User: How can a nanobody grip a surface where small hydrophobic side chains lie among lysines, arginine and acidic residues? The target is the BRCT domain of DNA ligase from Sorangium cellulosum.

Target: EAEGPLAGLTFCFTGAGARPRGELTHLVESSGGRVLNSVTKELNYLVIADVASTSSKAVKARKYGTKLITEDDLDKLIAERRGG

Starting nanobody: QVQLQESGGGLVQAGGSLRLSCAASGSISNIEFMGWYRQAPGKEREFVAGINKDGSTKYADSVKGRFTISRDNAKNTVYLQMNSLKPEDTAVYYCAVLLLDPRFERSGVSVYLAYWGQGTQVTVSS

Folding the sequences together gives this model.
């Protein structure tokens, strides 16, 4: 789906969240977004399990200025862009 | 643009104490989280302690009871008091802050931008 509340946005995941990675991937993709396997300059959002994450992805996200959100805020982002 | 300046590292004998400081400066608004991380040679960087804007704190199990995190919101500075230091605490200690992105302020979505310091060496000798 090229249309949807996440259209044009790219996401990557790091850390263990409340939901399985496949479920989160489906959520993003069914909302029109794309899931990437790594943090690159093209990545819009890194979804973190919590602010305590020290993963290499979180370090790269800092270097590239990538936006960080939690799993709960991903749900809110989708809702905001759908209802807005 | 945000700059983080760590200080307070050094060499200390086991059982001793050090106090780390990290001052954030630059284009600062709304620092939601400030934290300390560490990386020993050959190991992955690990979380040590963090403190939220509301003052609530979080500690790694390995430092509970020995380390105390605090922040001075007026100075945008976070502190880590490290007591009863052990050789295992030897590492480069990094400060990190998370700021809310003001472009999402009206949306109710918390979007964070992360900034890291350059690190300060702590060496604990036996």
């Amino acid at each position: 789906e090229a249309e949807g509340p996440l259209a044009g946005l790219t996401f990557c995941f790091t850390g263990a969240g409340a939901r399985p990675r496949g479920e989160l991937t489906h959520l993003v993709e069914s909302s029109g977004g794309r899931v990437l396997n790594s943090v690159t300059k093209e990545l819009n959002y890194l979804v973190i399990a919590d602010v305590a994450s020290t993963s290499s992805k979180a370090v790269k996200a800092r270097k590239y200025g990538t936006k960080l959100i939690t799993e709960d805020d991903l749900d809110k982002l989708i809702a905001e862009r759908r209802g807005g | 643009q945000v700059q983080l300046q760590e200080s307070g590292g050094g060499l200390v004998q086991a059982g001793g104490s050090l106090r780390l400081s990290c001052a954030a400066s630059g284009s600062i608004s709304n620092i939601e989280f400030m934290g300390w991380y560490r990386q020993a040679p050959g190991k992955e960087r690990e979380f040590v302690a963090g403190i939220n804007k509301d003052g609530s704190t979080k500690y790694a199990d390995s430092v509970k009871g020995r380390f105390t995190i605090s922040r001075d919101n007026a100075k945008n500075t976070v502190y880590l008091q490290m007591n009863s230091l052990k050789p295992e605490d030897t590492a480069v200690y990094y400060c990190a802050v998370l700021l809310l992105d003001p472009r999402f302020e009206r949306s109710g979505v918390s979007v964070y931008l992360a900034y890291w310091g350059q690190g300060t060496q702590v060496t604990v000798s036996s």

Reply: It has to cover nonpolar surface while leaving the charges with water or suitable partners. All structures and binding effects here are inferred by computation, not observed. Numbering is sequential along each chain, with no antibody scheme.

CDR3 supplies most of the starting interface. Its V109 rests against a target helix, V111 and Y112 lie along a target strand, and A114 meets target R62.

User: What does S110->Y do in CDR3?

Reply: Predicted binding is essentially unchanged. The hydrogen bond to target D73 comes from the binder's backbone, so tyrosine keeps it. The ring adds contact with D73 without evident benefit, and serine stays.

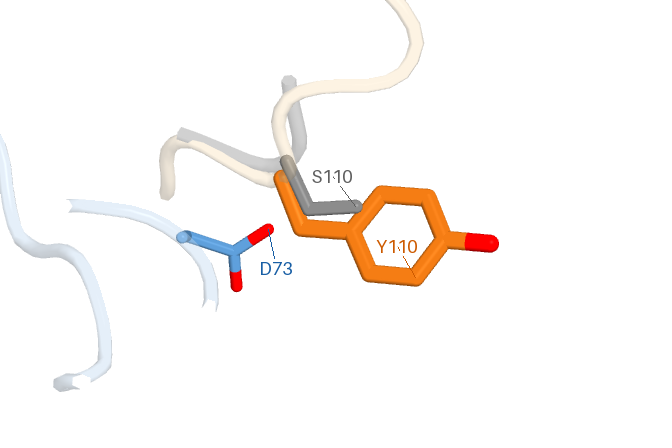
S110->Y beside target D73, with the old side chain gray, the new one orange and target residues blue. Throughout, dashed lines are the polar contacts of just the one model drawn; a bond that most other predictions lack is treated as absent in the text.

User: And V109->R next door?

Reply: It is expected to reduce affinity greatly. Valine nestles against target K76, L77 and E80, whereas the arginine variant cannot be placed reliably. A long, charged side chain probably suits this patch of leucine and hydrocarbon stems poorly.

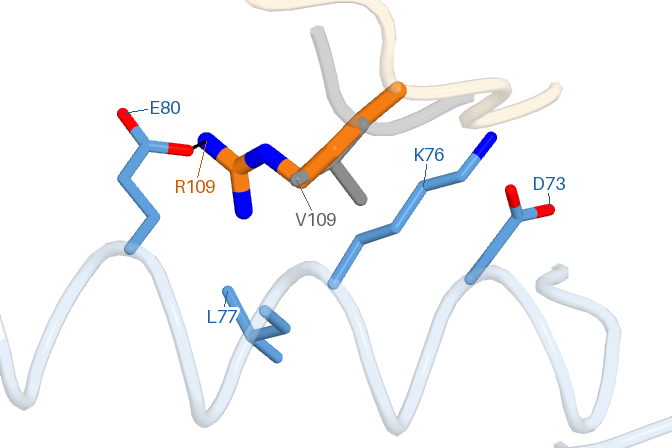
V109->R with target D73, K76, L77 and E80.

User: What about F33->A/S107->E/S110->T?

Reply: This variant is a poorer predicted binder, and its placement is uncertain. Originally, F33 in CDR1 grazes target V51, S107 touches target E80, and S110 bonds to target D73. Glutamate might be repelled by E80, but the substitutions' effects cannot be separated.

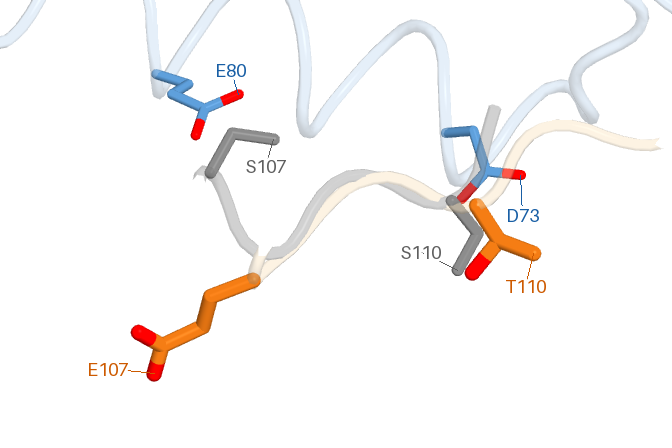
S110->T and S107->E with target D73 and E80.

User: How does A114->Y fare, late in CDR3?

Reply: Predicted binding is weaker. Alanine fits against target R62, and a ring may be too bulky there, although no dependable structure confirms this.

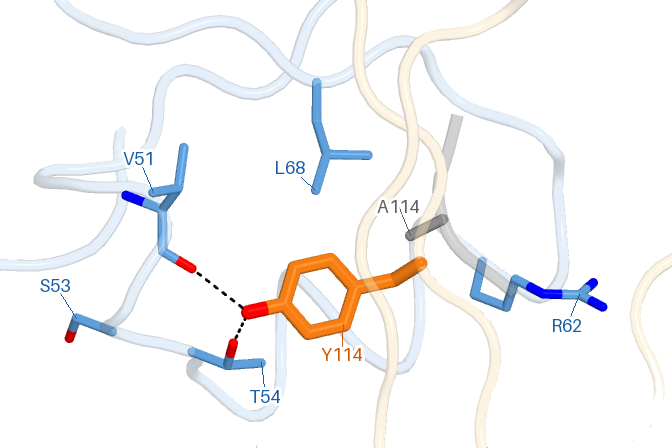
A114->Y among target V51, S53, T54, R62 and L68.

User: What happens with V109->M?

Reply: It is expected to reduce affinity. Valine's contacts with target K76, L77 and E80 give way to an unresolved arrangement. Since methionine is nonpolar, this result and the arginine one suggest that compact shape matters as well as hydrophobicity.

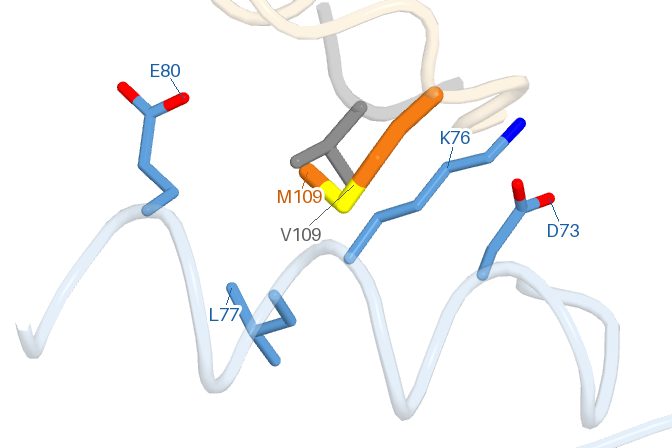
V109->M with target D73, K76, L77 and E80.

User: And S107->R/S110->Y/A114->D?

Reply: Predicted binding is much weaker. The original residues meet target E80, D73 and R62, respectively. The new charges look complementary, yet no reliable complex emerges. S110->Y alone is neutral in this background, which casts suspicion on the charged substitutions or the combination.

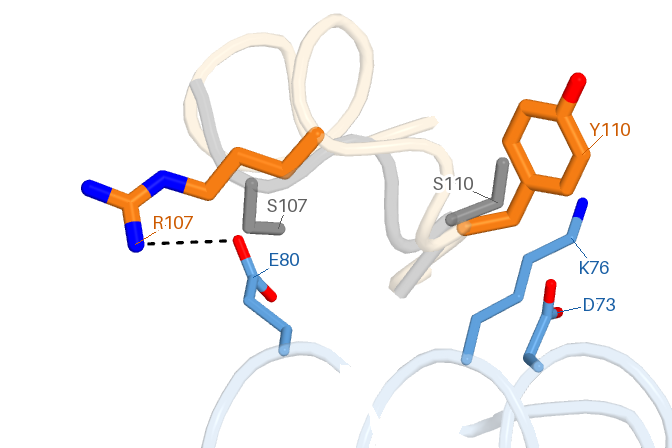
S110->Y and S107->R with target D73, K76 and E80.

User: What if Y112->F removes a hydroxyl from CDR3?

Reply: Expected affinity stays about level, so tyrosine remains. The main-chain hydrogen bond with target L68 survives, while packing shifts from L68 to target V51. The hydroxyl appears dispensable.

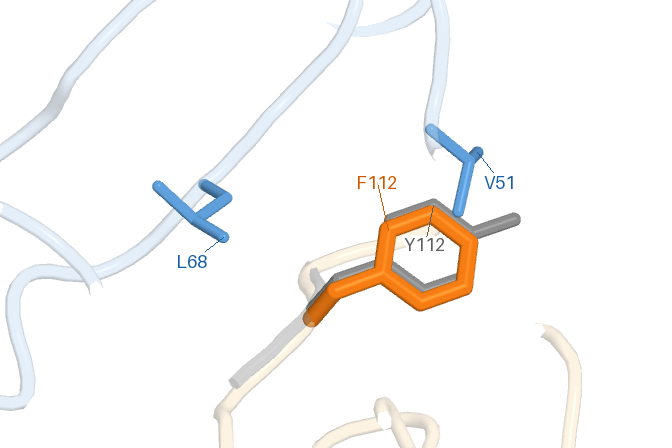
Y112->F with target V51 and L68.

User: What about D101->E, earlier in the loop?

Reply: It makes little difference to predicted binding. Aspartate only brushes target K67, and the longer glutamate finds no lasting partner.

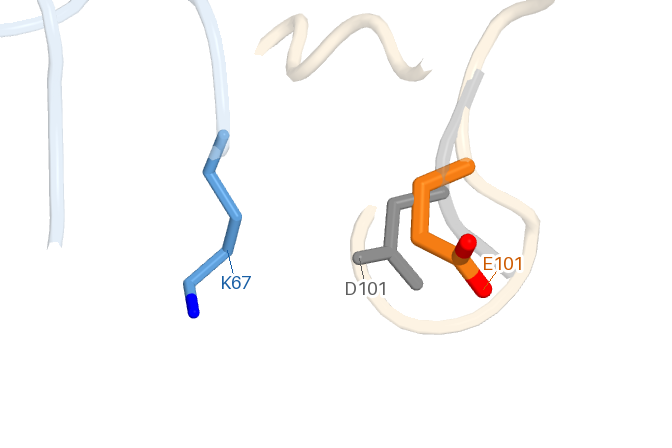
D101->E near target K67.

User: And S107->G?

Reply: The variant is a comparable predicted binder. Serine's contact with target E80 fades to glancing contact with K76 and E80, suggesting that this side chain contributes little. The starting design is still the current lead.

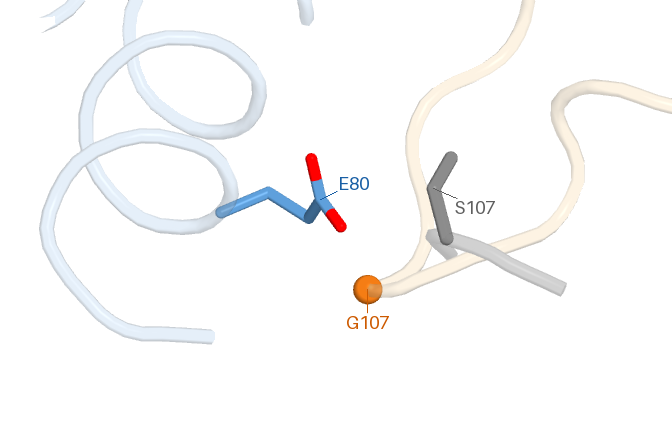
S107->G near target E80.

User: How does I31->F/G108->Y/Y115->D compare?

Reply: It is a better predicted binder and becomes the current lead. In CDR3, G108 scarcely reaches target K76, but tyrosine lies against both K76 and E80. D115 forms a salt bridge with target R62, where Y115 had no stable contact. Position 31 in CDR1 stays off the target.

Elsewhere, binder W116 gains contact with target V59, while S107, V111 and L113 lose their packing against target E80, I69 and K67, respectively. No single substitution can take the credit.

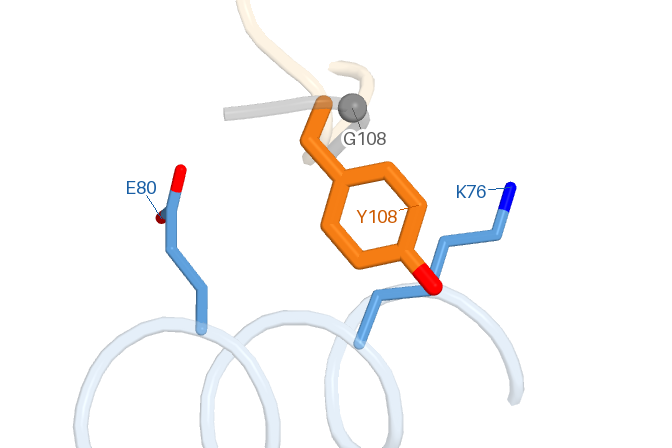
G108->Y with target K76 and E80.

User: What does S110->Y do in this background?

Reply: Here it is expected to reduce affinity sharply. S110 has its backbone bond to target D73, but the variant has no trustworthy placement. Given its earlier neutrality, the added ring may conflict with nearby Y108 or an altered loop shape.

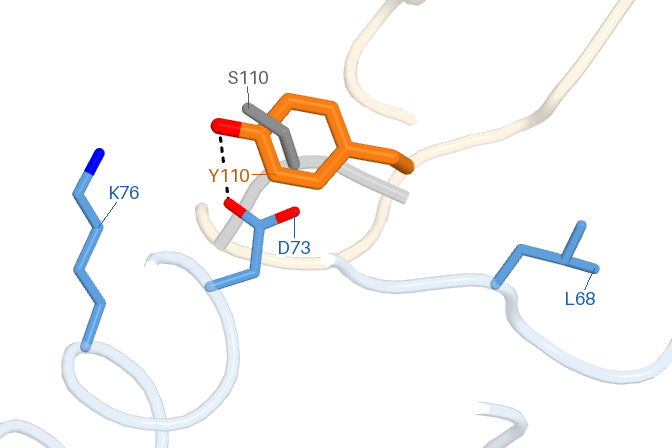
S110->Y with target L68, D73 and K76.

User: And A114->E?

Reply: That gives a far poorer predicted binder, with no well-defined complex. Alanine lightly touches target A58, R62 and L68. Glutamate could in principle pair with the arginine, but like tyrosine it may simply lack room.

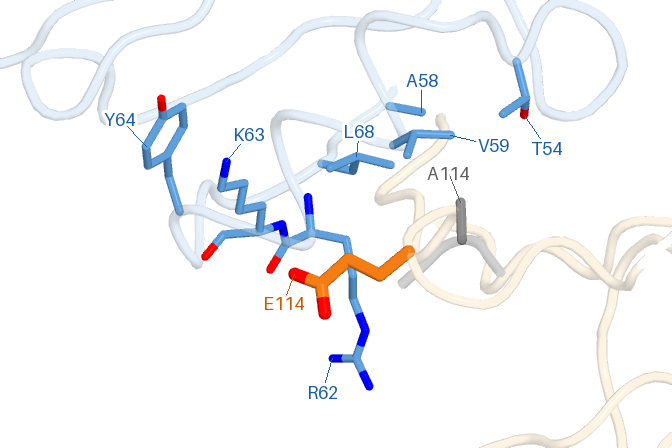
A114->E, laid onto the earlier design's pose, with nearby target residues including A58, R62 and L68.

User: What about D115->Y, restoring the original residue?

Reply: Predicted binding is much stronger, making this the current lead. The salt bridge to target R62 disappears and tyrosine makes no steady contact, but the nanobody shifts. Framework Y37 and F47 gain contact with target V59 and T54, respectively, and binder R45 approaches the like-charged target K63. Binder F33, F47 and Y108 lose packing against target V51, A52 and K76, respectively.

Tyrosine may act indirectly, through the binder's orientation. The earlier gain therefore seems to come from I31->F/G108->Y, both of which are retained.

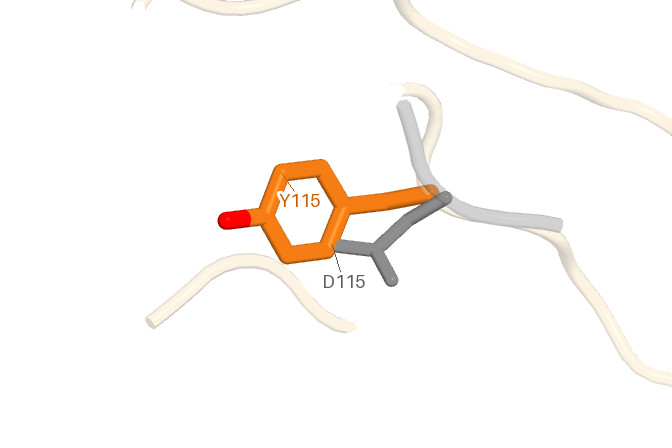
D115->Y, with the old binder laid onto the new pose.

User: How does D101->G fare?

Reply: Predicted binding weakens. Aspartate's faint contact with target K67 goes, and binder F104 and V111 lose their packing against target K67 and I69, respectively. Since glutamate is tolerated earlier without a target contact, glycine's flexibility may be loosening CDR3.

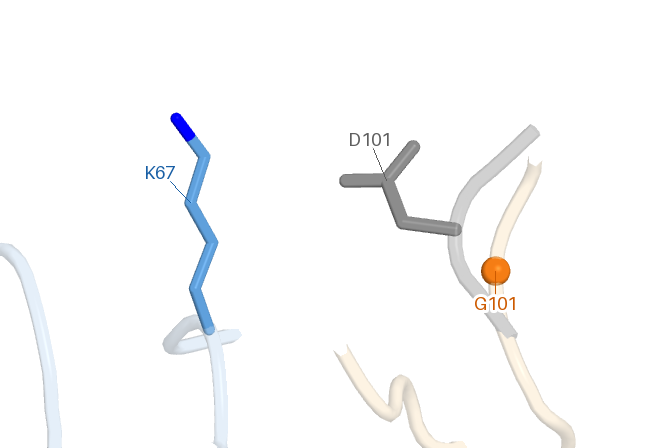
D101->G near target K67.

User: What does M34->P do in CDR1?

Reply: It is expected to enhance affinity greatly, and the variant becomes the current lead. Neither side chain holds a contact with the target. However, neighboring F33 gains packing against target T54 and binder L98 against target R62, while binder R45 leaves target V59. Proline restricts the backbone and may reposition its neighbors, though the contacts alone do not explain so large a gain.

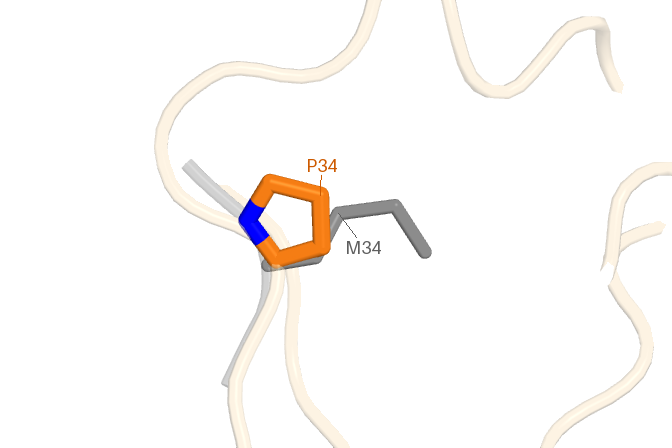
M34->P, with no target residue close enough to be drawn.

User: And L98->N, at the base of CDR3?

Reply: Predicted binding is about the same, so leucine stays. Leucine rests against target V51 and R62; asparagine keeps the V51 contact and hydrogen-bonds to R62. Binder E32 also reaches V51, but binder Y37 loses its hydrogen bond to R62, so the changes may cancel.

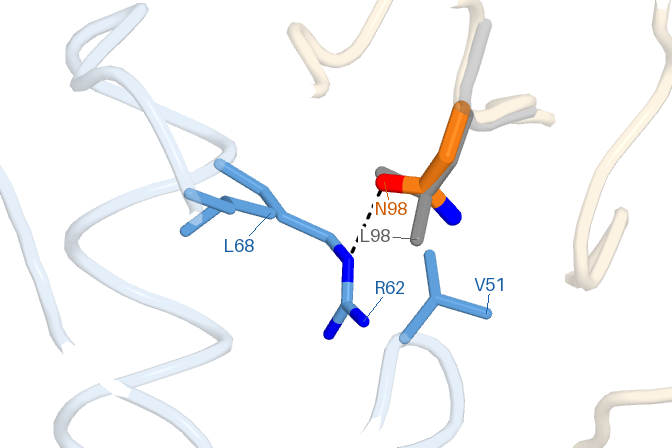
L98->N with target V51, R62 and L68.

User: Which design is best overall?

Reply: The one carrying I31->F/M34->P/G108->Y. It is a far better predicted binder than the start, with a confidently modelled interface.

Final sequence: QVQLQESGGGLVQAGGSLRLSCAASGSISNFEFPGWYRQAPGKEREFVAGINKDGSTKYADSVKGRFTISRDNAKNTVYLQMNSLKPEDTAVYYCAVLLLDPRFERSYVSVYLAYWGQGTQVTVSS

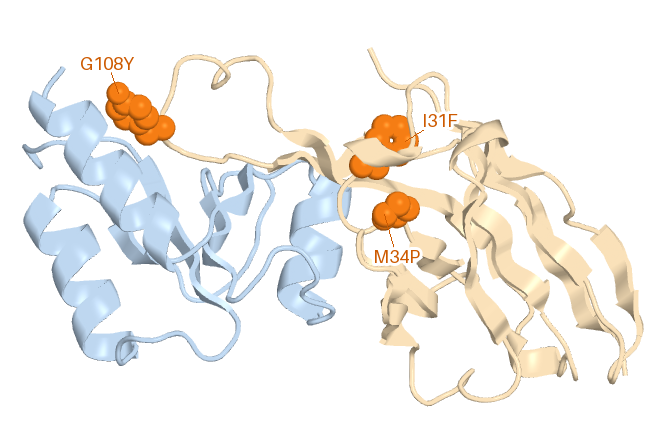
The final complex, with the target pale blue, the binder pale orange and side chains that differ from the start as orange spheres.

User: What does this target want from a binder?

Reply: The predictions favor a CDR3 that combines backbone hydrogen bonds, from S110 to target D73 and Y112 to target L68, with nonpolar packing. Compact V109 meets the target helix around L77, while F104, V111 and L113 gather around target K67. Small A114 joins L98 and framework Y37 and W116 around target R62, and aromatic F33 and F47 cover target T54.

They also favor Y108 together with F31, plus P34 and Y115, which seem to act indirectly. Position 112 accepts tyrosine or phenylalanine, and 98 leucine or asparagine. They disfavor long side chains at 109, bulky or acidic ones at 114, glycine at 101, aspartate at 115, and tyrosine at 110 in the Y108-containing background tested. On this charged surface, fit and loop shape appear to matter more than added charge pairs.